Client: The target is a nitrogen fixation protein NifU-related protein, or possibly one domain of it: MSEKEIYSELILDLYRNPVNFGSLGKADISVEGGNPLCGDEVKFELRVSKGKIEEIMFSGHGCAISRAAESLLTEMVKGKTLHEVEKLTEKDMFGLLGNVIQTRVKCALLGLVVLKEGIRAYGKNPERKAVVTGIRI

The starting design is a 92-residue minibinder: DLLELARAGADYLLRELPPRLRGRFGKAIRDAYRELRERPPTRADLREFVRRIRRIAAELREAGPNDPRVFRIEQAMRRFAIRFLLALLAEQ

Predicted starting complex, target first:
């Protein structure tokens, strides 16, 4: 099978059956944001240990690209340091998702923007849990 | 090294299978890895490995839909398949 077929199957599968979808019981970082133009929303909850993401879950609602991107992002960042995640770029997300049509770029990037803002807030006050809401892209 | 990732993933999944399911599902996982290793794998072989792992996960879920250990390992298999596919796509 071609790479296009595998990619389309992966996105559809992750839309219907996301991985890392749900809520953590206790989280060191809780961050929520959305895209007001299309109504996509995402919330991430992370448990951090020794500067690394030990567990991560996401919830919310959105289009197929948004949901698939959030599944892939959460799976990719498990075990990474917060610093490594802060360095992720748009190119990294497009590499994760393959070809993203221009009208879907915001869907593809919502999760990355929201996640990085939560991590940034945690860095400002690492002695306490970070709770960030209302991020809009 | 995709072959090392496949070996490590298969070994982990085999250790995590509930004992009652290790026969049929353990054989399926071992067979998938063995076939990947029979010769230097092409990208098509690597994509087929991903599909086989995903199929095994679906069959496992059907075999024990209300067993939390089955749910846990089924989810681990899906995450492994995702990690492997991501590694494959990153190699170009």
């Amino acid at each position: 099978m071609s790479e296009k077929e595998i990619y389309s199957e992966l996105i559809l599968d992750l839309y219907r059956n996301p991985v890392n979808f749900g809520s953590l019981g206790k989280a060191d970082i809780s961050v929520e944001g959305g895209n007001p133009l299309c109504g996509d929303e995402v919330k991430f909850e992370l448990r951090v240990s020794k500067g690394k993401i030990e567990e991560i879950m996401f919830s919310g609602h959105g289009c197929a690209i948004s949901r698939a991107a959030e599944s892939l992002l959460t799976e990719m960042v498990k075990g990474k340091t917060l610093h490594e995640v802060e360095k992720l770029t748009e190119k990294d997300m497009f590499g994760l998702l393959g070809n993203v049509i221009q009208t879907r770029v915001k869907c593809a990037l919502l999760g990355l923007v929201v996640l990085k803002e939560g991590i940034r807030a945690y860095g400002k006050n690492p002695e306490r849990k970070a709770v960030v809401t209302g991020i809009r892209i | 090294d995709l072959l090392e990732l496949a070996r490590a993933g298969a070994d982990y999944l085999l250790r995590e299978l509930p004992p009652r399911l290790r026969g049929r599902f353990g054989k399926a996982i071992r067979d998938a890895y063995r076939e990947l290793r029979e010769r230097p794998p092409t990208r098509a072989d690597l994509r087929e490995f991903v599909r086989r792992i995903r199929r095994i996960a679906a069959e496992l879920r059907e075999a024990g839909p209300n067993d939390p250990r089955v749910f846990r390992i089924e989810q681990a298999m899906r995450r492994f398949a995702i990690r492997f596919l991501l590694a494959l796509l990153a190699e170009q």

Where do they meet?

Consultant: Every structure and outcome here is computed, with nothing measured. The binder's helix 3 lies along the target's N-terminal stretch, where binder R43 and R54 form salt bridges with target E3 and D13. Helix 4 places I82, L85, L86 and L89 against hydrophobic target residues, including Y7, L10, L14 and L96, while binder R78 and R83 pair with target D13 and E75.

Client: What does R51M+R79Y do to the binder?

Consultant: Computed binding goes down. Originally, R51 in helix 3 rests on target M1 and I6, and R79 in helix 4 on target V19 and E75. The variant has no reliable placement, so its contacts are unknown.

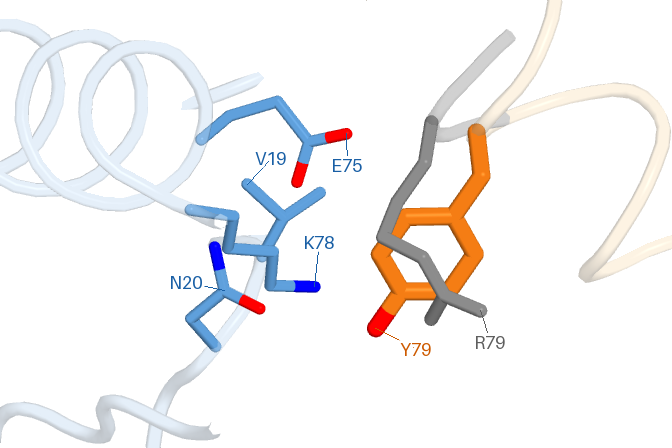
R79Y near target V19, E75 and K78, with the old side chain gray, the new one orange and target residues blue. Here and below, any dashes link polar atoms that lie close in one sampled model; the text goes by what most predictions agree on, which may be fewer bonds.

Client: And R51A+R54K+R78A+I82Y?

Consultant: This is expected to hurt. Alanine cannot keep R78's salt bridge to target D13, and tyrosine may crowd I82's place against target L14 and V19, but the arrangement is too uncertain to tell.

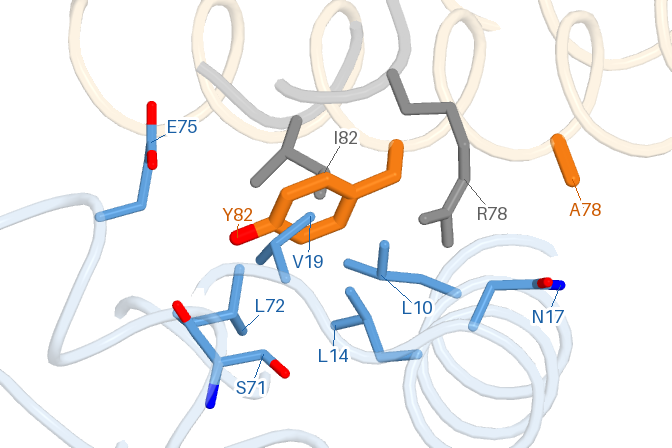
I82Y and R78A beside target L14, N17, V19 and E75.

Client: What about R78K+R79M?

Consultant: The calculation disfavors it and finds no dependable pose. Lysine keeps the charge, but may not reach both target D13 and the target N17 backbone as arginine does.

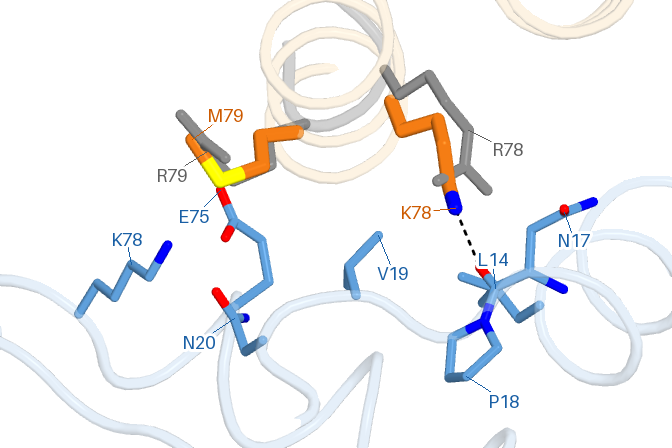
R78K and R79M near target N17, V19 and E75.

Client: How does R51V+R78S+R83K+L85V fare?

Consultant: The modelled interface deteriorates, so the start remains the incumbent. Shorter side chains may weaken R83's pairing with target E75 and L85's packing against target I6 and L10, though no trustworthy structure shows this.

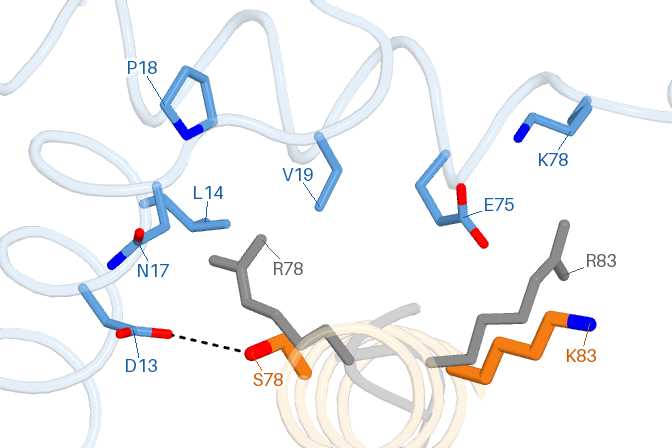
R78S and R83K with target D13, N17 and E75.

Client: What happens with L5F+R47L?

Consultant: Computed binding goes up sharply, making this the incumbent. In helix 3, R47 touches target I6 and hydrogen-bonds to the target M1 backbone, whereas leucine nestles among target E3, I6 and Y7. A nonpolar side chain plausibly suits that patch. Binder position 5, in helix 1, makes no lasting target contact, but could contribute indirectly.

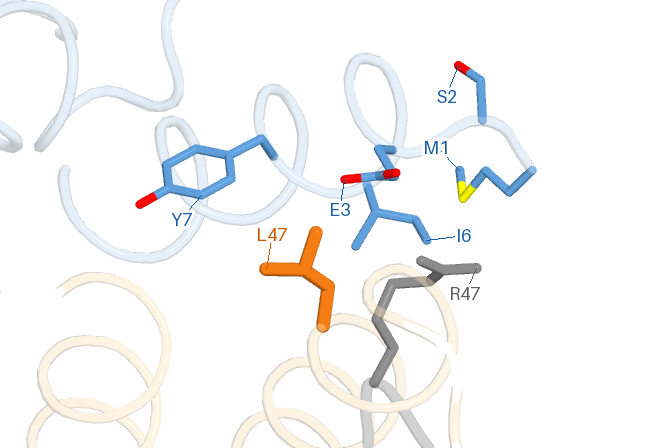
R47L among target M1, E3, I6 and Y7.

Client: From there, what about R43G+E48Q?

Consultant: Computed binding is essentially unchanged, and the incumbent stays. Glycine gives up the salt bridge to target E3, while Q48, also in helix 3, settles against target I6. Either that bridge is dispensable or the new contact compensates.

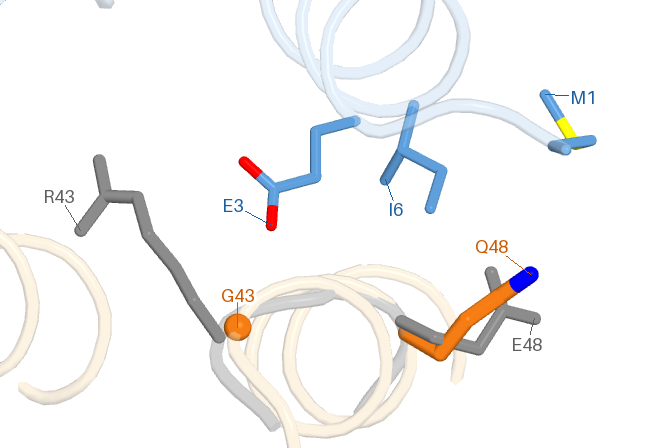
R43G and E48Q near target M1, E3 and I6.

Client: And R43E+E48A+R79N+L89I?

Consultant: It is strongly disfavored, with no credible placement. Binder E43 could repel target E3, and asparagine cannot keep the salt bridge that R79 now makes with target E75. Neither effect is isolated.

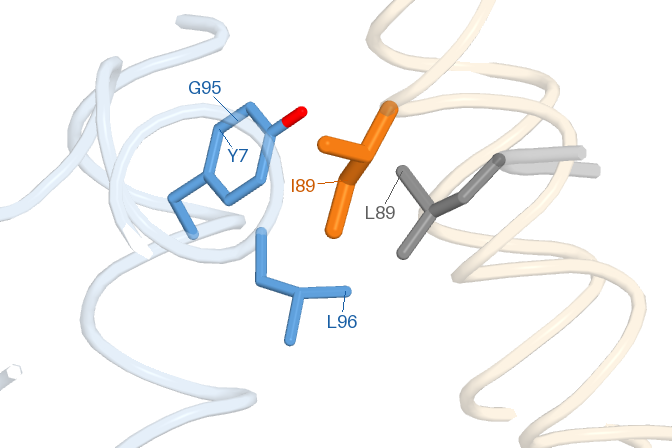
L89I beside target Y7, G95 and L96.

Client: What does L47R+R51V do?

Consultant: The modelled interface deteriorates badly. Both residues still touch target I6, but position 47 loses target E3 and Y7, and position 51 loses a salt bridge to target E9. Binder R43 also releases target E3. This supports a role for leucine, although R51V may share the blame.

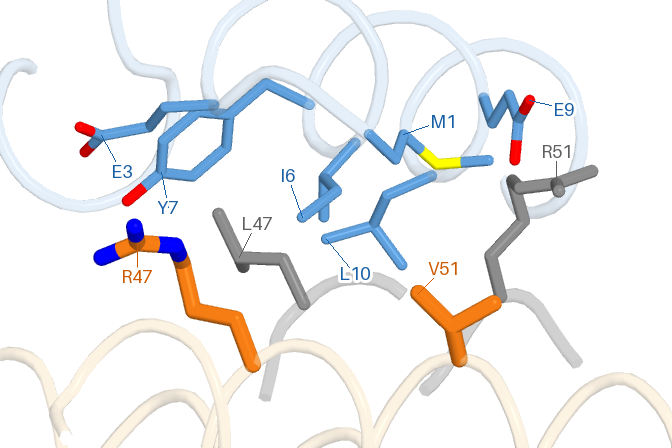
L47R and R51V with target E3, I6, Y7 and E9.

Client: How about A44M+E48P?

Consultant: Computed binding drops steeply, leaving the pose unresolved. Both original residues merely graze the target near I6. Proline lacks the backbone hydrogen a helix needs, so distortion of helix 3 is a reasonable suspicion.

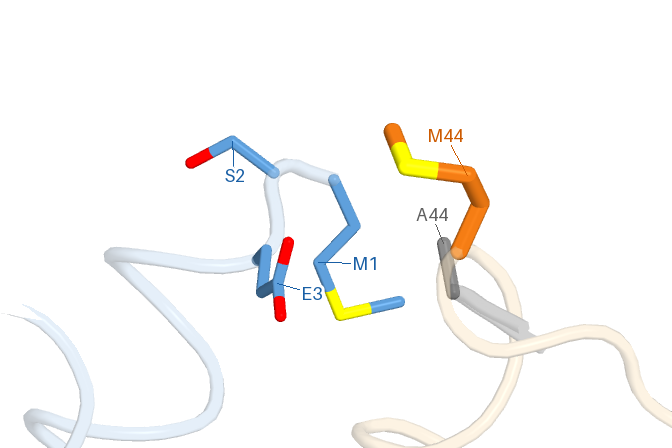
A44M near target M1, S2 and E3.

Client: And R78L+L85Q?

Consultant: The pair is expected to hurt. Position 78 loses its charge and moves from target N17 to V19. Position 85 trades packing against target Y7 for a hydrogen bond to the target L96 backbone, which may not repay burying a polar amide.

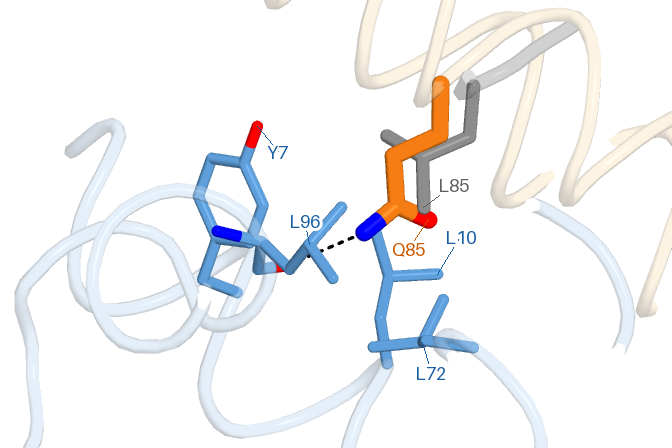
L85Q among target Y7, L10, L72 and L96.

Client: What comes of R43H+L86A?

Consultant: The calculation disfavors it heavily. Histidine exchanges the salt bridge with target E3 for a hydrogen bond to target Y7. Alanine keeps target M76 but no longer reaches target E75, perhaps leaving the interface underfilled.

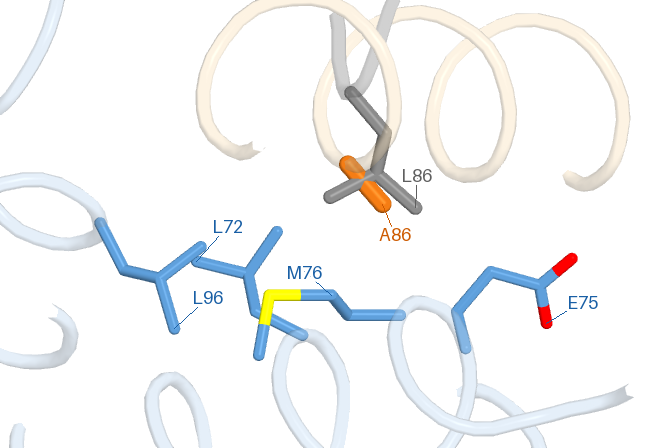
L86A facing target L72, E75, M76 and L96.

Client: What about R43M+L85K?

Consultant: Computed binding goes far down. Methionine holds no steady target contact, and position 85 shifts from target Y7 to L10, where a charge is probably costly. Binder L47 also loses target Y7.

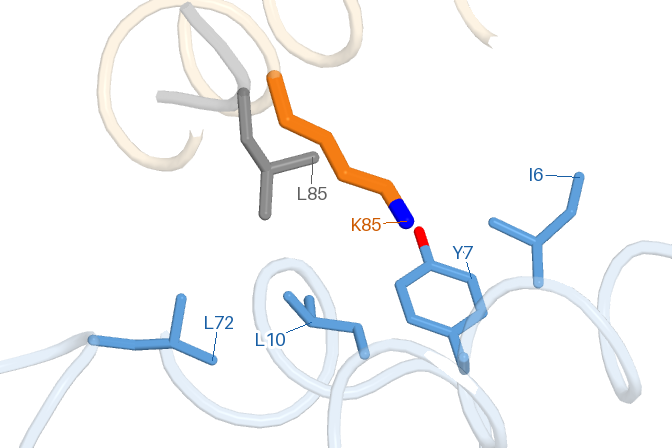
L85K near target I6, Y7 and L10.

Client: How does Y12E+L89V fare?

Consultant: The modelled interface improves, and both mutations carry forward. Valine keeps target L96 while releasing target Y7, and binder R54 gains packing against target L10. Binder position 12, in helix 1, stays off the target. These contacts do not clearly explain the gain.

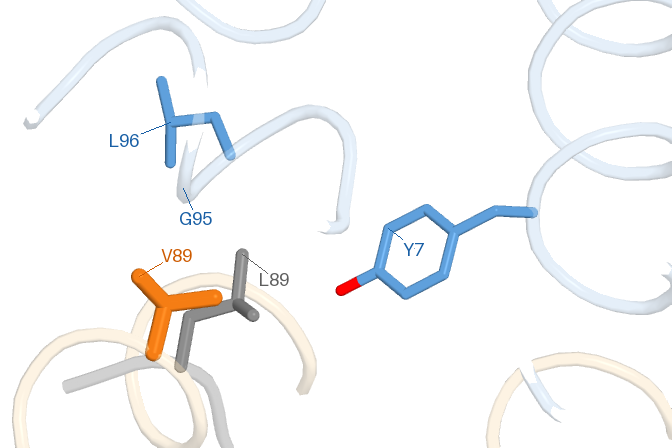
L89V beside target Y7, G95 and L96.

Client: And R43P+I82F?

Consultant: This is expected to hurt greatly. Proline loses the bridge to target E3, while phenylalanine keeps I82's partners and adds target S71. The binder shifts, taking L47 from target E3 and Y7 to target L10 and D13. Either the ring's bulk or proline's backbone constraint could be responsible.

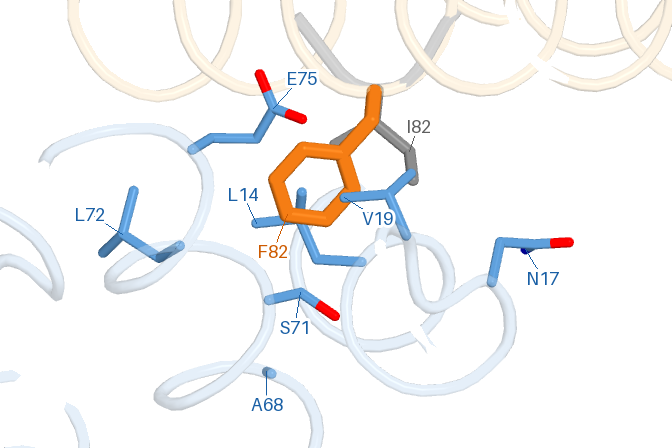
I82F near target L14, V19, S71 and L72, with the old binder laid onto the new pose.

Client: What does R43K+L86R do?

Consultant: Computed binding holds about level, so neither mutation is kept. Lysine preserves the bridge to target E3. Arginine still leans on target M76, presumably through its hydrocarbon stem, despite the like charge of target K80 nearby.

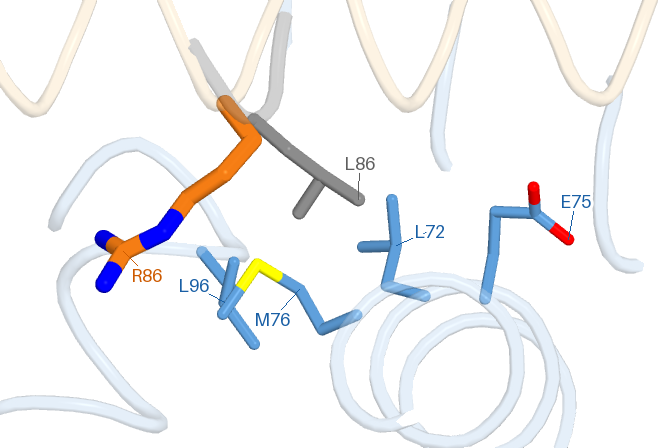
L86R facing target E75, M76 and L96.

Client: What about R43Y+R79D?

Consultant: It is strongly disfavored, and no convincing pose emerges. The mutations remove the positive partners of target E3 and E75, and aspartate might repel the latter.

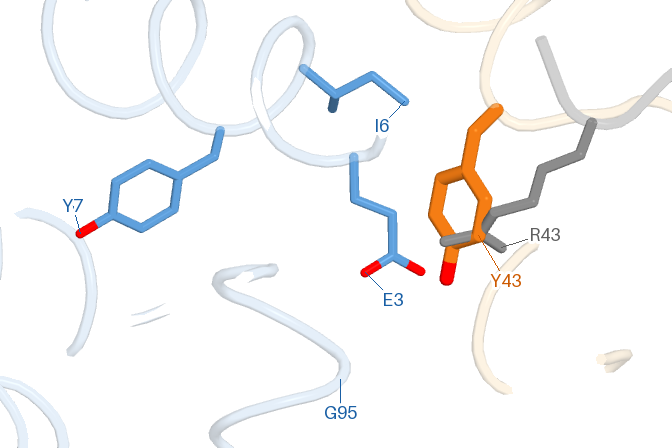
R43Y near target E3, I6 and Y7.

Client: And E74S+L86I?

Consultant: The modelled interface improves greatly, giving a new incumbent. Isoleucine retains target E75 and M76 and adds target L96, while binder V89 gains target G95. Its branching may fit this hydrophobic patch better. However, E74S in helix 4, which ends a faint contact with target N17, could also help by removing negative charge near an acidic surface.

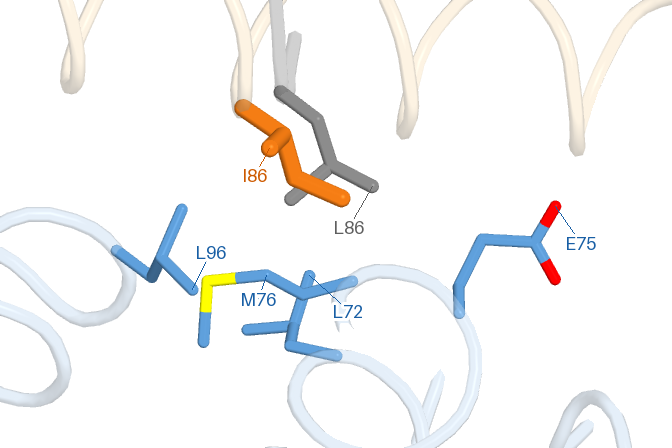
L86I among target L72, E75, M76 and L96.

Client: How about L47I+I56F?

Consultant: Computed binding falls sharply. In this incumbent L47 contacts target E3 and Y7, whereas isoleucine contacts target E3 and I6. Binder R43 also loses a hydrogen bond to target Y7. Leucine's shape may matter, or F56, which stays off the target, may disturb helix 3.

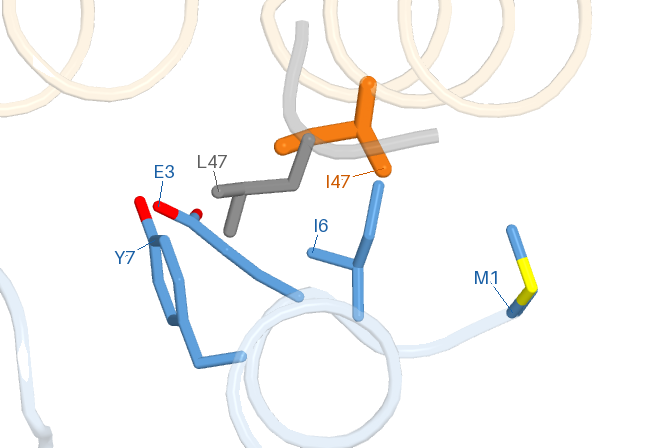
L47I beside target E3, I6 and Y7.

Client: What happens with A44L+E48D+R54F+N66D?

Consultant: The calculation favors it, and it becomes the incumbent. L44 reaches target S2 and E3, which alanine does not. F54 gives up a salt bridge to target D13 and a backbone hydrogen bond to target E9, but spreads over target L10, D13 and now L14. Binder D48 only brushes target I6, and loop residue D66 has no steady contact. Added packing plausibly outweighs the lost polar bonds, though no mutation is isolated.

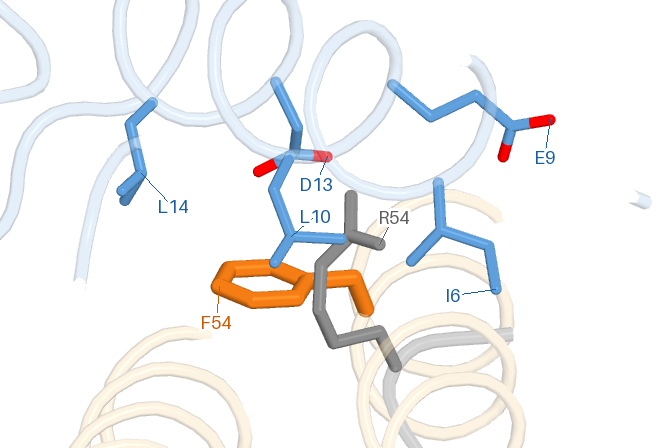
R54F against target E9, L10, D13 and L14.

Client: Which design comes out best overall?

Consultant: That variant, with predicted binding far above the start. It carries L5F+Y12E+A44L+R47L+E48D+R54F+N66D+E74S+L86I+L89V: DLLEFARAGADELLRELPPRLRGRFGKAIRDAYRELRERPPTRLDLLDFVRRIFRIAAELREAGPDDPRVFRISQAMRRFAIRFLIALVAEQ

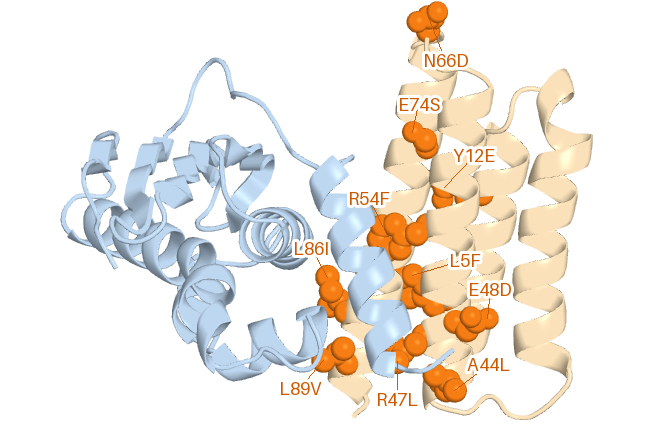
The whole final complex, with the target pale blue, the binder pale orange and side chains that differ from the start as orange spheres.

Client: So what does this target want from a binder?

Consultant: The predictions favor a hydrophobic center bordered by positive charges. On helix 3, that means L47 against target I6 and Y7, V50 and aromatic F54 over target L10, and L44 by target S2 and E3. On helix 4, it means aliphatic side chains: I82 against target L14, V19 and L72, and L85, I86 and V89 around target L96. At the border, binder R43, R55, R78 and R83 pair with target E3, E9, D13 and E75 respectively.

Variants are disfavored when they put acids at binder positions 43 or 79, prolines in helix 3, aromatics at 82, polar residues at 85 or alanine at 86, or when they replace L47 or R78. Glycine or lysine at 43 and arginine at 86 appear tolerated. Because the mutations come in groups, each of these preferences remains an inference.